The target is a LysR family transcriptional regulator from Hungatella, possibly a single domain of it.

Target sequence: MESQELRIFREVARAGSISKAAVHLGYVQSNVTARIRKLEEELNAVLLIRHSKGVTLTAEGERLLTASEDIIDRIDRAAAKIRDRKTFRIGASHTLSVSRLPLWLTAFQEQLPEMNLSVVTDSQDHLARYLAEGKADCAFLEAQYVTEEMETLASFQETLCIIAPYGCAEREMIQMPAIVNKIAACPYRARLLAWFQSHGVPAPRIIEMDTVEAILRSVELGMGISLLPASVLSERQNIVVTGELKMDPVRIFLSVCKGSSVRAAEILREIIINGAES

Starting binder sequence: MSVRREALEVYIFFQREYYRVMAEPERYDPELVSELKEVMERLNDALDEGDFEEFFRAAEEFIRVLRRIKR

Computed backbone of the complex, before any changes:
């Protein structure tokens, strides 16, 4: 059973048609048909049912499709690491990428100056997917995004703080808009909204911003309040942070795929563990 | 698998359970919720200090408190 046969099968399943799959793959239709028949012979199973309007999967075909997607993804991840091993691809949240991560990567570059670095910033569910697909070599994830197919190398805590304009009293804060990330699933957004609810304001006015800098600037200008890791707040003088407004900390995990041997990730692990100043 | 990696895997399980409780803390005995918070702080401190003996002692306490909470 060859990986190319699995790829051809997957494309036929996705397209619902052998002729459409052949066009997408750049193959002659008879070659696609022959590859499917070979696969069926090797597995001693019927995988497709042909009819006048295309093809549908049998029960065995559905099971093979699920398995094929996993197998092909693992092969592609392995090949990508070999072809692009001179670039270390790191998945991180936006808050991490503008705070702790640059400090760690400065130390990383001193140790491994020939390594190219690429930071991918996205939501954590996308970062976990990028790791699984081989589009990232490591990712920084909260626990709910770490899967059984991952191995964790290090962790650190983020202290979360409610931030407000300078001179703002707590009773004024609960009357101000919540300045939040546009992504509804953002964990800081959810935590800020829960804070409002605990203070009797279950539906605060919402202001949505795309970037950490836009959020910080909006709070500085008096537009509203927000919730961010303390690590992004250094050197900001027009923002109030108090001990009473600190939230439960969040632990973030440096994760890789199980069985990956990523030397660059081990170097980053050592930098994080040895407590490079943050 | 190193002791640090074992501790991180255990911690991930506990953090998920902790957040499940803290999403609806009013459903539980407030004294037990407070105990769970204290043990969670011990787990975090032990990880940050690399004190894995203390980490696994706190992990045993976390399990004990969690079982009482789920009563």
């Amino acid at each position: 059973m060859e990986s190319q046969e699995l790829r051809i099968f997957r494309e036929v399943a996705r397209a619902g048609s052998i002729s459409k799959a052949a066009v997408h793959l750049g193959y002659v239709q008879s070659n696609v048909t022959a590859r499917i028949r070979k696969l069926e012979e090797e597995l001693n199973a019927v995988l497709l049912i042909r009819h006048s309007k295309g093809v549908t999967l049998t029960a065995e075909g559905e099971r093979l499709l699920t398995a094929s997607e996993d197998i092909i993804d693992r092969i592609d991840r392995a090949a990508a690491k070999i072809r692009d091993r001179k670039t270390f691809r790191i998945g991180a949240s936006h808050t991490l990428s503008v705070s702790r991560l640059p400090l760690w990567l400065t130390a990383f570059q001193e140790q491994l100056p020939e390594m190219n670095l690429s930071v991918v910033t996205d939501s954590q569910d996308h970062l976990a997917r990028y790791l699984a697909e081989g589009k990232a070599d490591c990712a920084f994830l909260e626990a709910q995004y770490v899967t059984e197919e991952m191995e964790t190398l290090a962790s650190f805590q983020e202290t979360l703080c409610i931030i407000a304009p300078y001179g703002c009293a707590e009773r004024e804060m609960i009357q101000m808009p919540a300045i939040v990330n546009k992504i509804a699933a953002c964990p800081y957004r959810a935590r800020l909204l829960a804070w409002f609810q605990s203070h009797g304001v279950p539906a605060p006015r919402i202001i949505e911003m795309d970037t950490v800098e836009a959020i910080l600037r909006s709070v500085e200008l008096g537009m509203g309040i927000s919730l961010l890791p303390a690590s992004v707040l250094s050197e900001r003088q027009n923002i109030v942070v108090t001990g009473e407004l600190k939230m439960d900390p969040v632990r973030i995990f440096l994760s890789v795929c199980k069985g990956s041997s990523v030397r660059a990730a081990e170097i980053l692990r050592e930098i994080i563990i040895n407590g490079a100043e943050s | 698998m190193s002791v640090r990696r074992e501790a991180l895997e255990v911690y991930i399980f506990f953090q998920r359970e902790y957040y499940r409780v803290m999403a609806e803390p009013e459903r539980y005995d407030p004294e037990l919720v407070s105990e769970l918070k204290e043990v969670m702080e011990r787990l975090n401190d032990a990880l940050d200090e690399g004190d894995f003996e203390e980490f696994f002692r706190a992990a045993e306490e976390f399990i004990r408190v969690l079982r009482r909470i789920k009563r």

All structures and outcomes here are computed, and none has been tested experimentally.

Flag on L8K/R16K/Y18L/L47Q: predicted affinity loss. The complex cannot be modelled reliably, so only the old contacts are known. In the binder's first helix, Leu8 rests on target Thr152, Ala154 and Phe253, Arg16 hydrogen-bonds to target backbone, and Tyr18 to target Asp248. Leu47, in the second helix, lies against target Arg251. Putting a charge in the nonpolar site of Leu8 is one plausible cost. The starting design remains the running best.

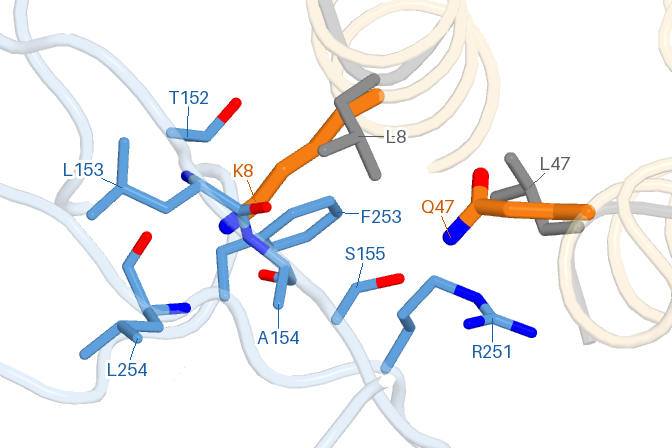
L8K and L47Q overlaid on the earlier pose, with old side chains gray, new ones orange and target residues, including Thr152, Ala154, Arg251 and Phe253, blue. Here and below, any dashes link polar atoms that lie close in one sampled model; some don't hold up in repeat predictions, and the text doesn't count them.

Relative to the running best, R5F/D48M weakens the predicted association with the target. Binder Arg5 forms salt bridges with target Glu151 and Glu266, and binder Asp48 with target Arg251. No dependable structure emerges, but neither uncharged replacement could keep these pairings.

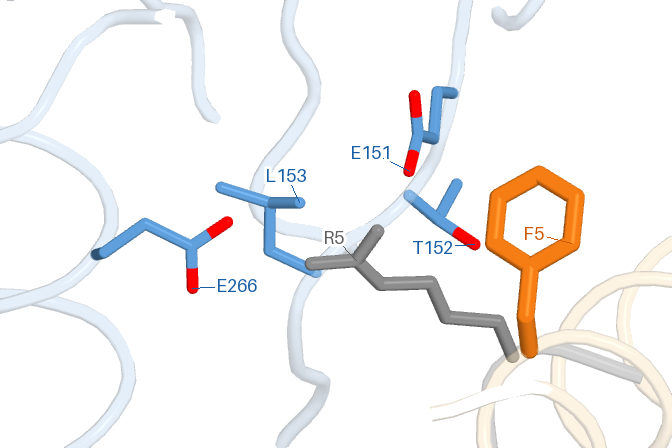
R5F overlaid on the earlier pose, near target Glu151 and Glu266.

Change: Y11S/R16K. Predicted hold on the target: much tighter. Binder Ser11 keeps the tyrosine's contact with target Phe253 but leaves Arg251. Binder Lys16 retains the hydrogen bond to the backbone of target Val146, loses the one to Ala143, and lies against Ala143 and Gln144. Binder Leu8, Ile12 and Gln15 gain contacts with target Leu153, Thr152 and Phe253 respectively, though binder Asp48 loses its hydrogen bond to target Gln157. The first helix may be seating more snugly. Both replacements carry forward.

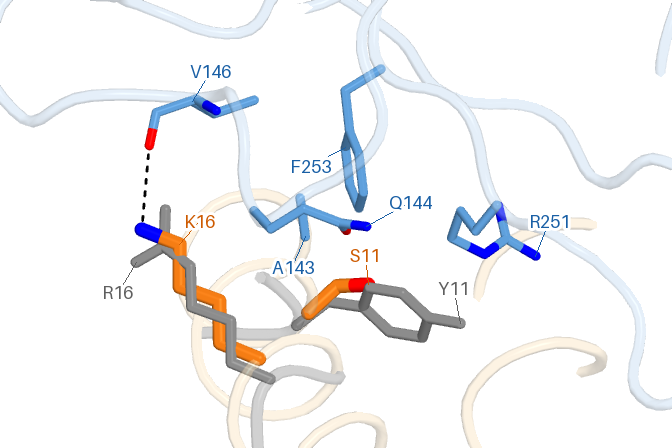
R16K and Y11S with target Ala143, Gln144, Val146, Arg251 and Phe253.

Provided I12V/K37R is present, the binder's hold is expected to tighten. Binder Val12 gives up target Thr152 but still fits against Ala143, Val146 and Phe253. On the second helix, Lys37 only grazes target Asp248, whereas the longer Arg37 forms a salt bridge with it, a plausible source of the gain. This becomes the running best.

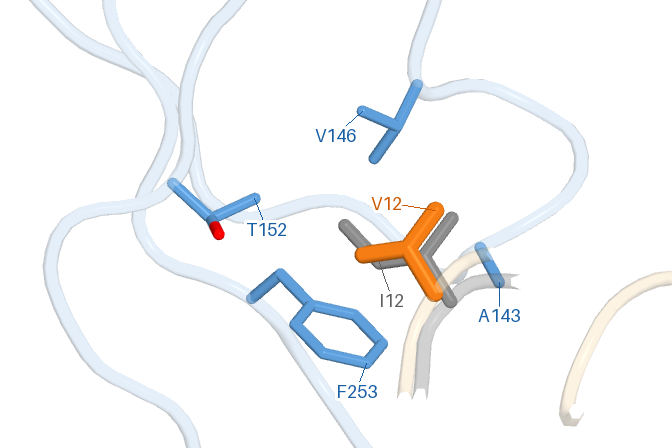
I12V among target Ala143, Val146, Thr152 and Phe253.

Next is Q15N/Y19H, and predicted binding worsens sharply. Binder Gln15 spans target Ala143 and Phe253, but the shorter Asn15 reaches only Phe253. Binder His19 keeps the tyrosine's contact with target Gln144 and adds a hydrogen bond, so the lost reach at 15 seems the likelier cost.

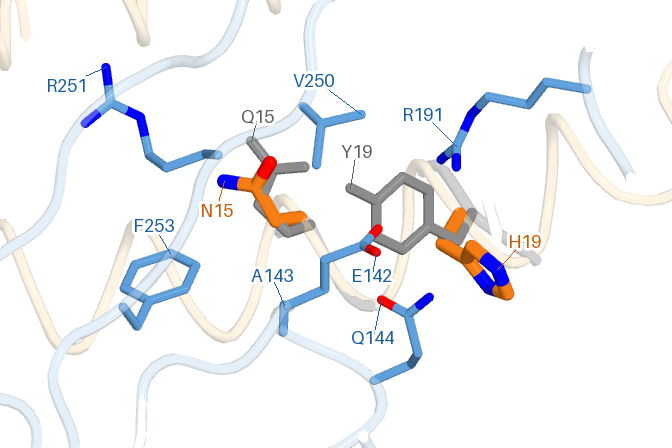
Q15N and Y19H near target Ala143, Gln144 and Phe253.

If V12T/Y19N is made, predicted binding is far poorer. Threonine resembles valine in shape but brings a hydroxyl to a nonpolar patch, and binder Thr12 and Gln15 both lose target Phe253. Binder Asn19 trades packing against target Gln144 for a hydrogen bond, which apparently does not compensate.

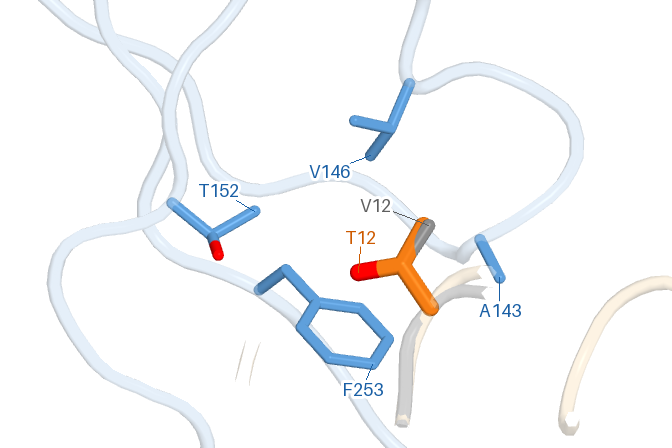
V12T beside target Ala143, Val146 and Phe253.

Flag on L8F/D48N: large predicted affinity loss. The binder's placement is too uncertain to read new contacts. A ring at binder position 8 may crowd the target strand from Thr152 to Ala154, while Asn48 lacks the charge that pairs with target Arg251.

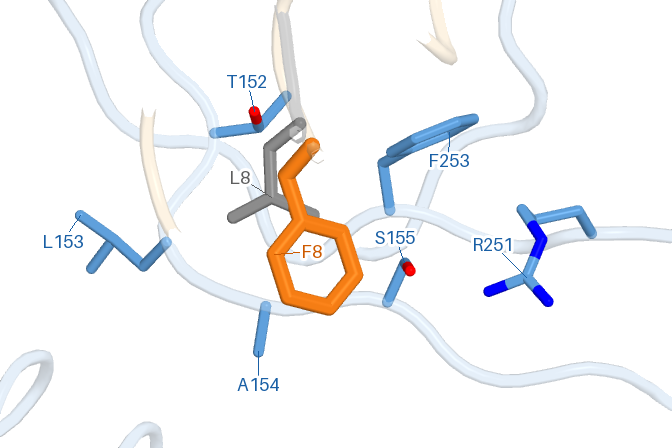
L8F overlaid on the earlier pose, by target Thr152, Leu153 and Ala154.

Against the running best, Y18F/D48S greatly weakens the modelled association. Again there is no trustworthy structure. Phenylalanine lacks the hydroxyl that binder Tyr18 offers target Asp248, and Ser48 cannot form a salt bridge with target Arg251, so two polar anchors presumably go together.

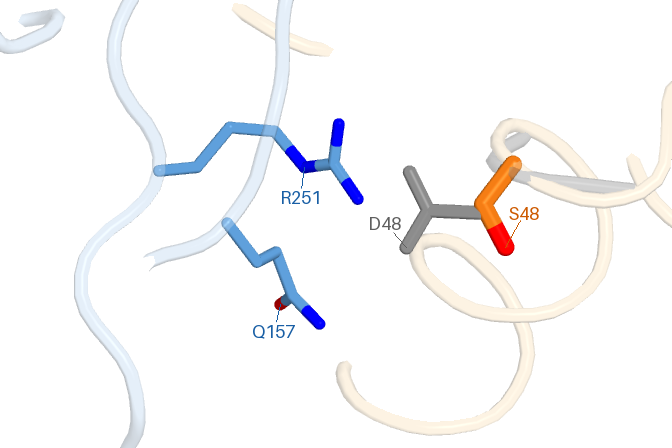
D48S overlaid on the earlier pose, near target Gln157 and Arg251.

Change: R5K/L8Q/Y19W/N44F. Predicted hold: much looser. Binder Lys5 preserves the salt bridge to target Glu151. Binder Gln8 hydrogen-bonds to target Ser155 but abandons Thr152 and Leu153, and binder Trp19 lies against target Asp248 instead of Gln144. In the second helix, Phe44 loses the asparagine's side-chain hydrogen bonds to target Gln157 and Arg251. Binder Gln15 also leaves target Phe253, so there are several possible causes.

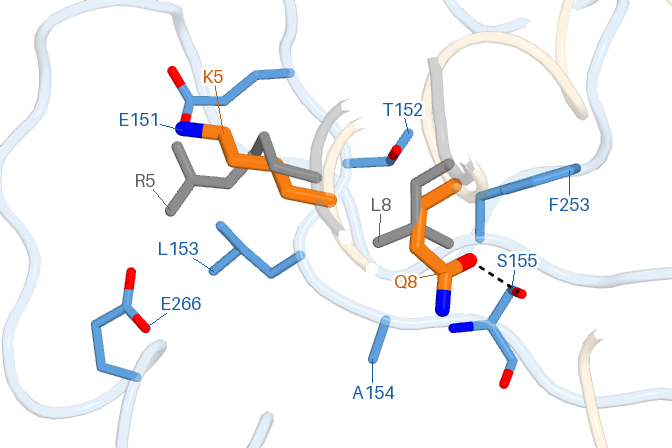
L8Q and R5K along target Glu151 to Ser155.

With R4E/E6R/Y19H/F52Y present, the hold is predicted to tighten. Binder Arg4 touches target Ile273 but sits near the like-charged Arg269. Glu4 gives up the former and forms a salt bridge with the latter, the most evident explanation. Binder Arg6 and third-helix Tyr52 make no lasting target contact, and His19 merely brushes target Gln144 and Arg191. Its presence here further implicates Q15N in the Q15N/Y19H loss. All four replacements join the running best.

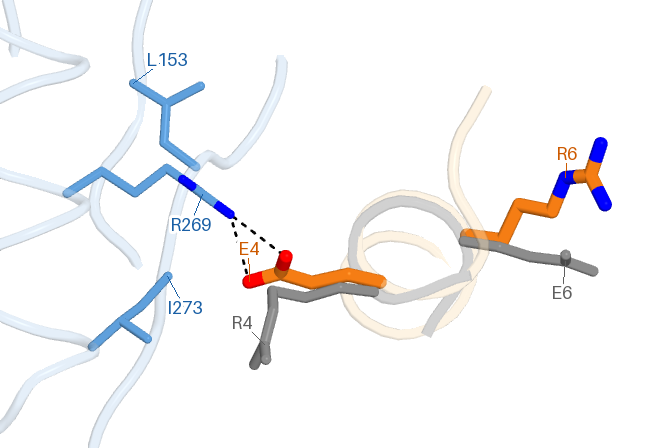
R4E and E6R, with target Arg269 and Ile273.

For E9A/S11N/R37A/N44E, predicted binding worsens greatly. Binder position 9 stays marginal, Asn11 hardly reaches target Phe253, and Gln15 loses it. Binder Ala37 forfeits the salt bridge to target Asp248. Binder Glu44 gains one with target Arg251, but apparently at too high a price, since the asparagine's contacts with target Gln157 disappear.

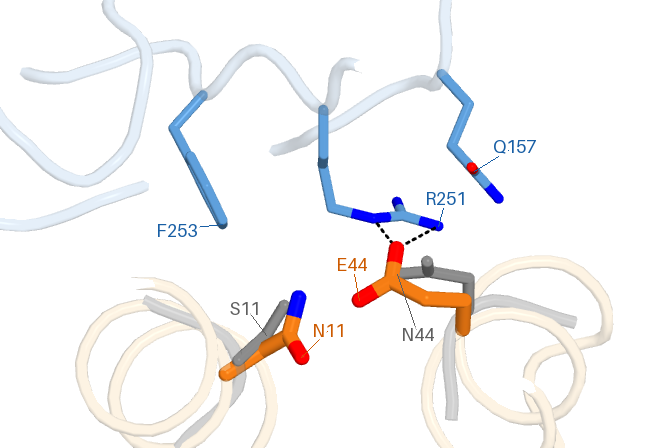
N44E and S11N near target Gln157, Arg251 and Phe253.

If S11M/F13E is made, binding is expected to be comparable. Binder Met11 touches target Arg251 as well as Phe253, while binder Asn44 stops packing against Arg251. Binder Phe13 has no steady partner, and Glu13 lands near the like-charged target Glu148. These effects may cancel or simply be small. The running best stands.

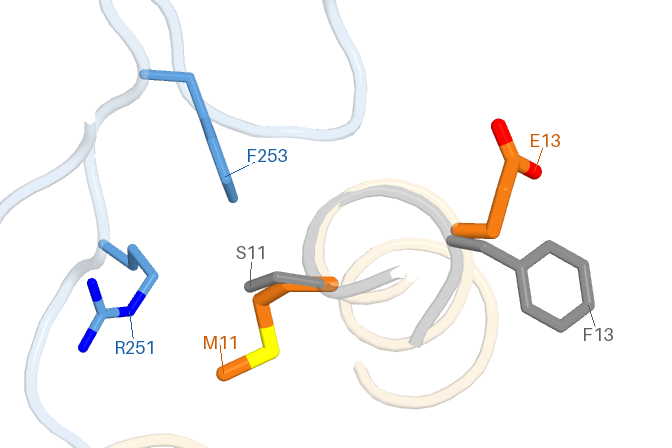
S11M and F13E, with target Arg251 and Phe253.

Flag on L8I/V12L/Q15S/D48Y: large predicted affinity loss. Binder Leu12 keeps the valine's partners, but Ile8 retains only target Ala154, suggesting that shape matters there as well as hydrophobicity. Binder Ser15 falls short of target Ala143, and Tyr48 loses both the salt bridge to target Arg251 and the hydrogen bond to Gln157, which Asp48 has regained in the running best.

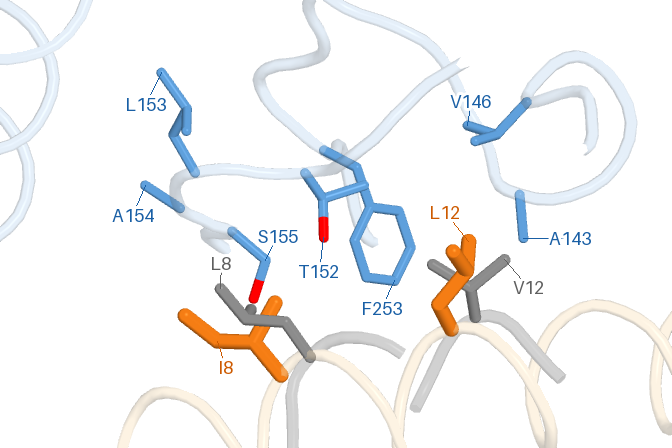
L8I and V12L near target Ala143, Val146, Ala154 and Phe253.

Relative to the running best, R5H/L8E/E9D/R37K weakens the computed association considerably. Binder His5 loses the salt bridges to target Glu151 and Glu266, and Lys37 loses that to Asp248. Binder Glu8 leaves target Thr152, Leu153 and Phe253. New hydrogen bonds, from Glu8 to target Ser155 and from binder Asp9 to target Thr152, seem a poor exchange.

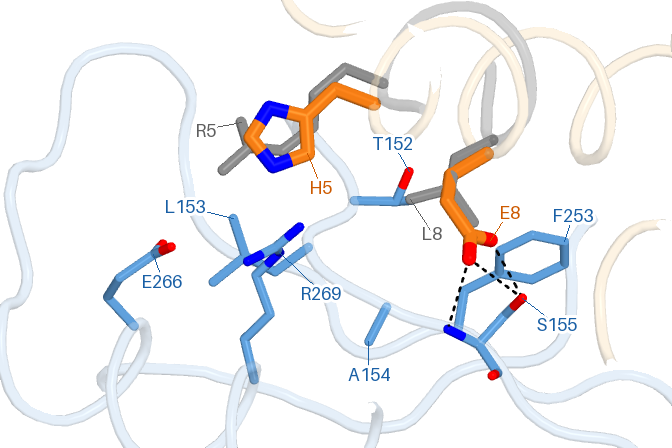
L8E and R5H with target Thr152 to Ser155, Phe253 and Glu266.

Change: K16V/D48Y. Predicted hold: far looser. The model finds no reliable arrangement. A valine side chain at binder position 16 cannot hydrogen-bond to the backbone of target Val146, and Tyr48 again removes the charge facing target Arg251.

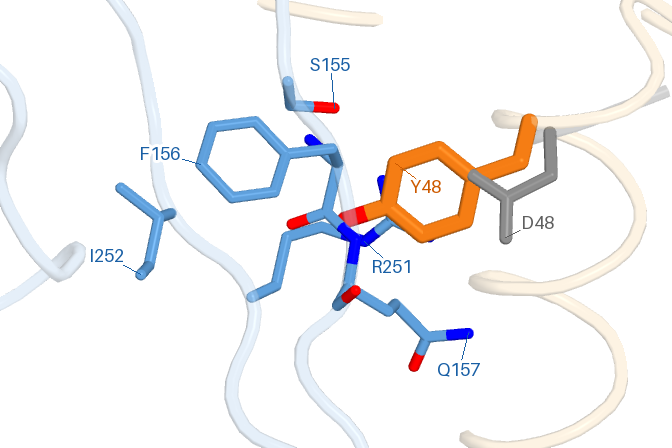
D48Y overlaid on the earlier pose, by target Gln157 and Arg251.

Provided E4I/L8M/Q15N/L47E is present, the hold is expected to loosen. Binder Ile4 cannot pair with target Arg269, Met8 keeps the target strand but loses Phe253, and Asn15 and Val12 both leave target Ala143. Binder Glu47 adds a salt bridge to target Arg251 and a hydrogen bond to Ser155, which may soften the loss.

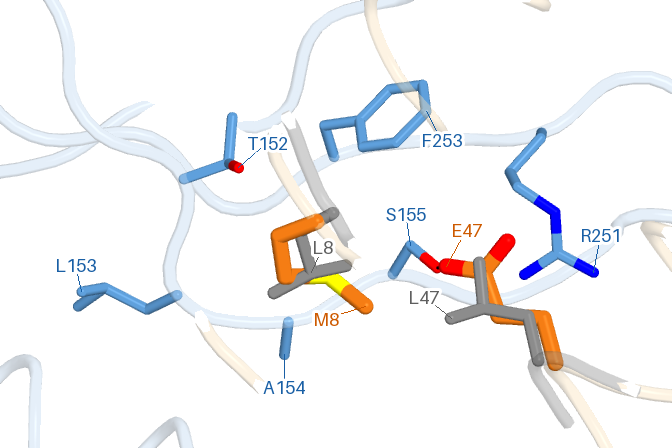
L8M and L47E near target Thr152 to Ser155, Arg251 and Phe253.

For E4P/Y18F/M22E/L47I, predicted binding worsens markedly. Binder Pro4 loses the salt bridge to target Arg269, and Ile47 scarcely meets target Arg251. Binder Phe18 gives up the hydrogen bond to target Asp248, while Glu22 replaces a marginal methionine with a negative charge near that same aspartate, probably repelling it.

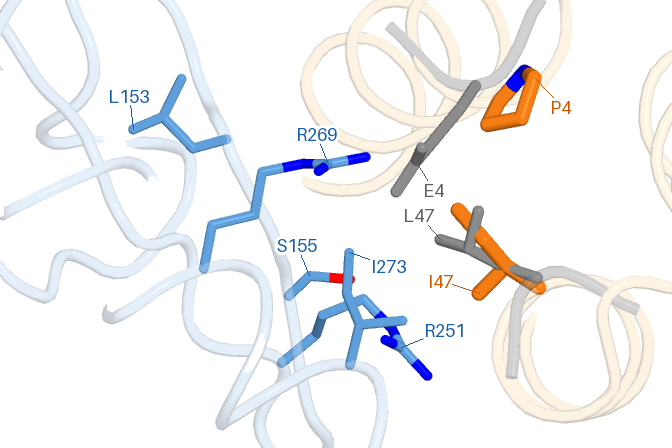
L47I and E4P with target Ser155, Arg251 and Arg269.

The best design overall carries R4E/E6R/Y11S/I12V/R16K/Y19H/K37R/F52Y. It is predicted to bind far better than the start, with a confidently modelled interface.

Final sequence: MSVERRALEVSVFFQKEYHRVMAEPERYDPELVSELREVMERLNDALDEGDYEEFFRAAEEFIRVLRRIKR

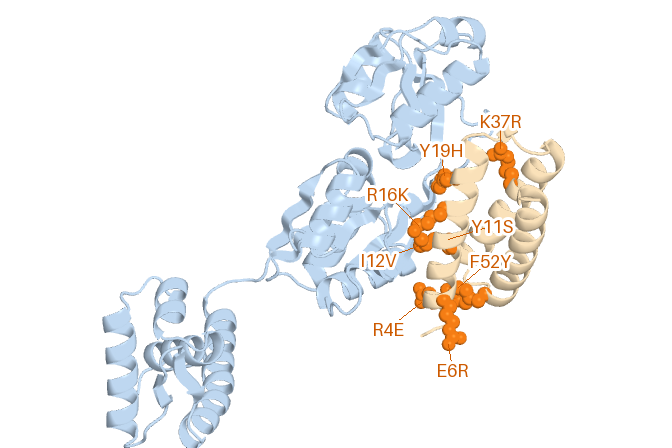
The final complex, with the target pale blue, the binder pale orange and side chains that differ from the start as orange spheres.

Since replacements always come in groups, preferences at single positions are inferences. The predictions favor a first helix fitted closely around target Phe253: leucine at binder position 8 against the Thr152 to Ala154 strand, valine at 12 against Ala143 and Val146, and glutamine at 15 to span Ala143 and Phe253. Serine suits binder position 11, where methionine also appears tolerated, and lysine at 16 can bond to target backbone.

Around this core, they favor complementary charges and hydrogen bonds: binder Glu4 for target Arg269, binder Arg5 for target Glu151 and Glu266, and binder Tyr18 and Arg37 for target Asp248. Binder Asn44 and Asp48 engage target Gln157 and Arg251, with binder Leu47 resting against that arginine.

They disfavor polar or reshaped side chains at binder position 8, shorter ones at 15, removal of the Tyr18 hydroxyl or the Asp48 charge, and like charges near target Arg269 or Asp248. Designs that gain hydrogen bonds while giving up nonpolar packing repeatedly fare worse in these predictions.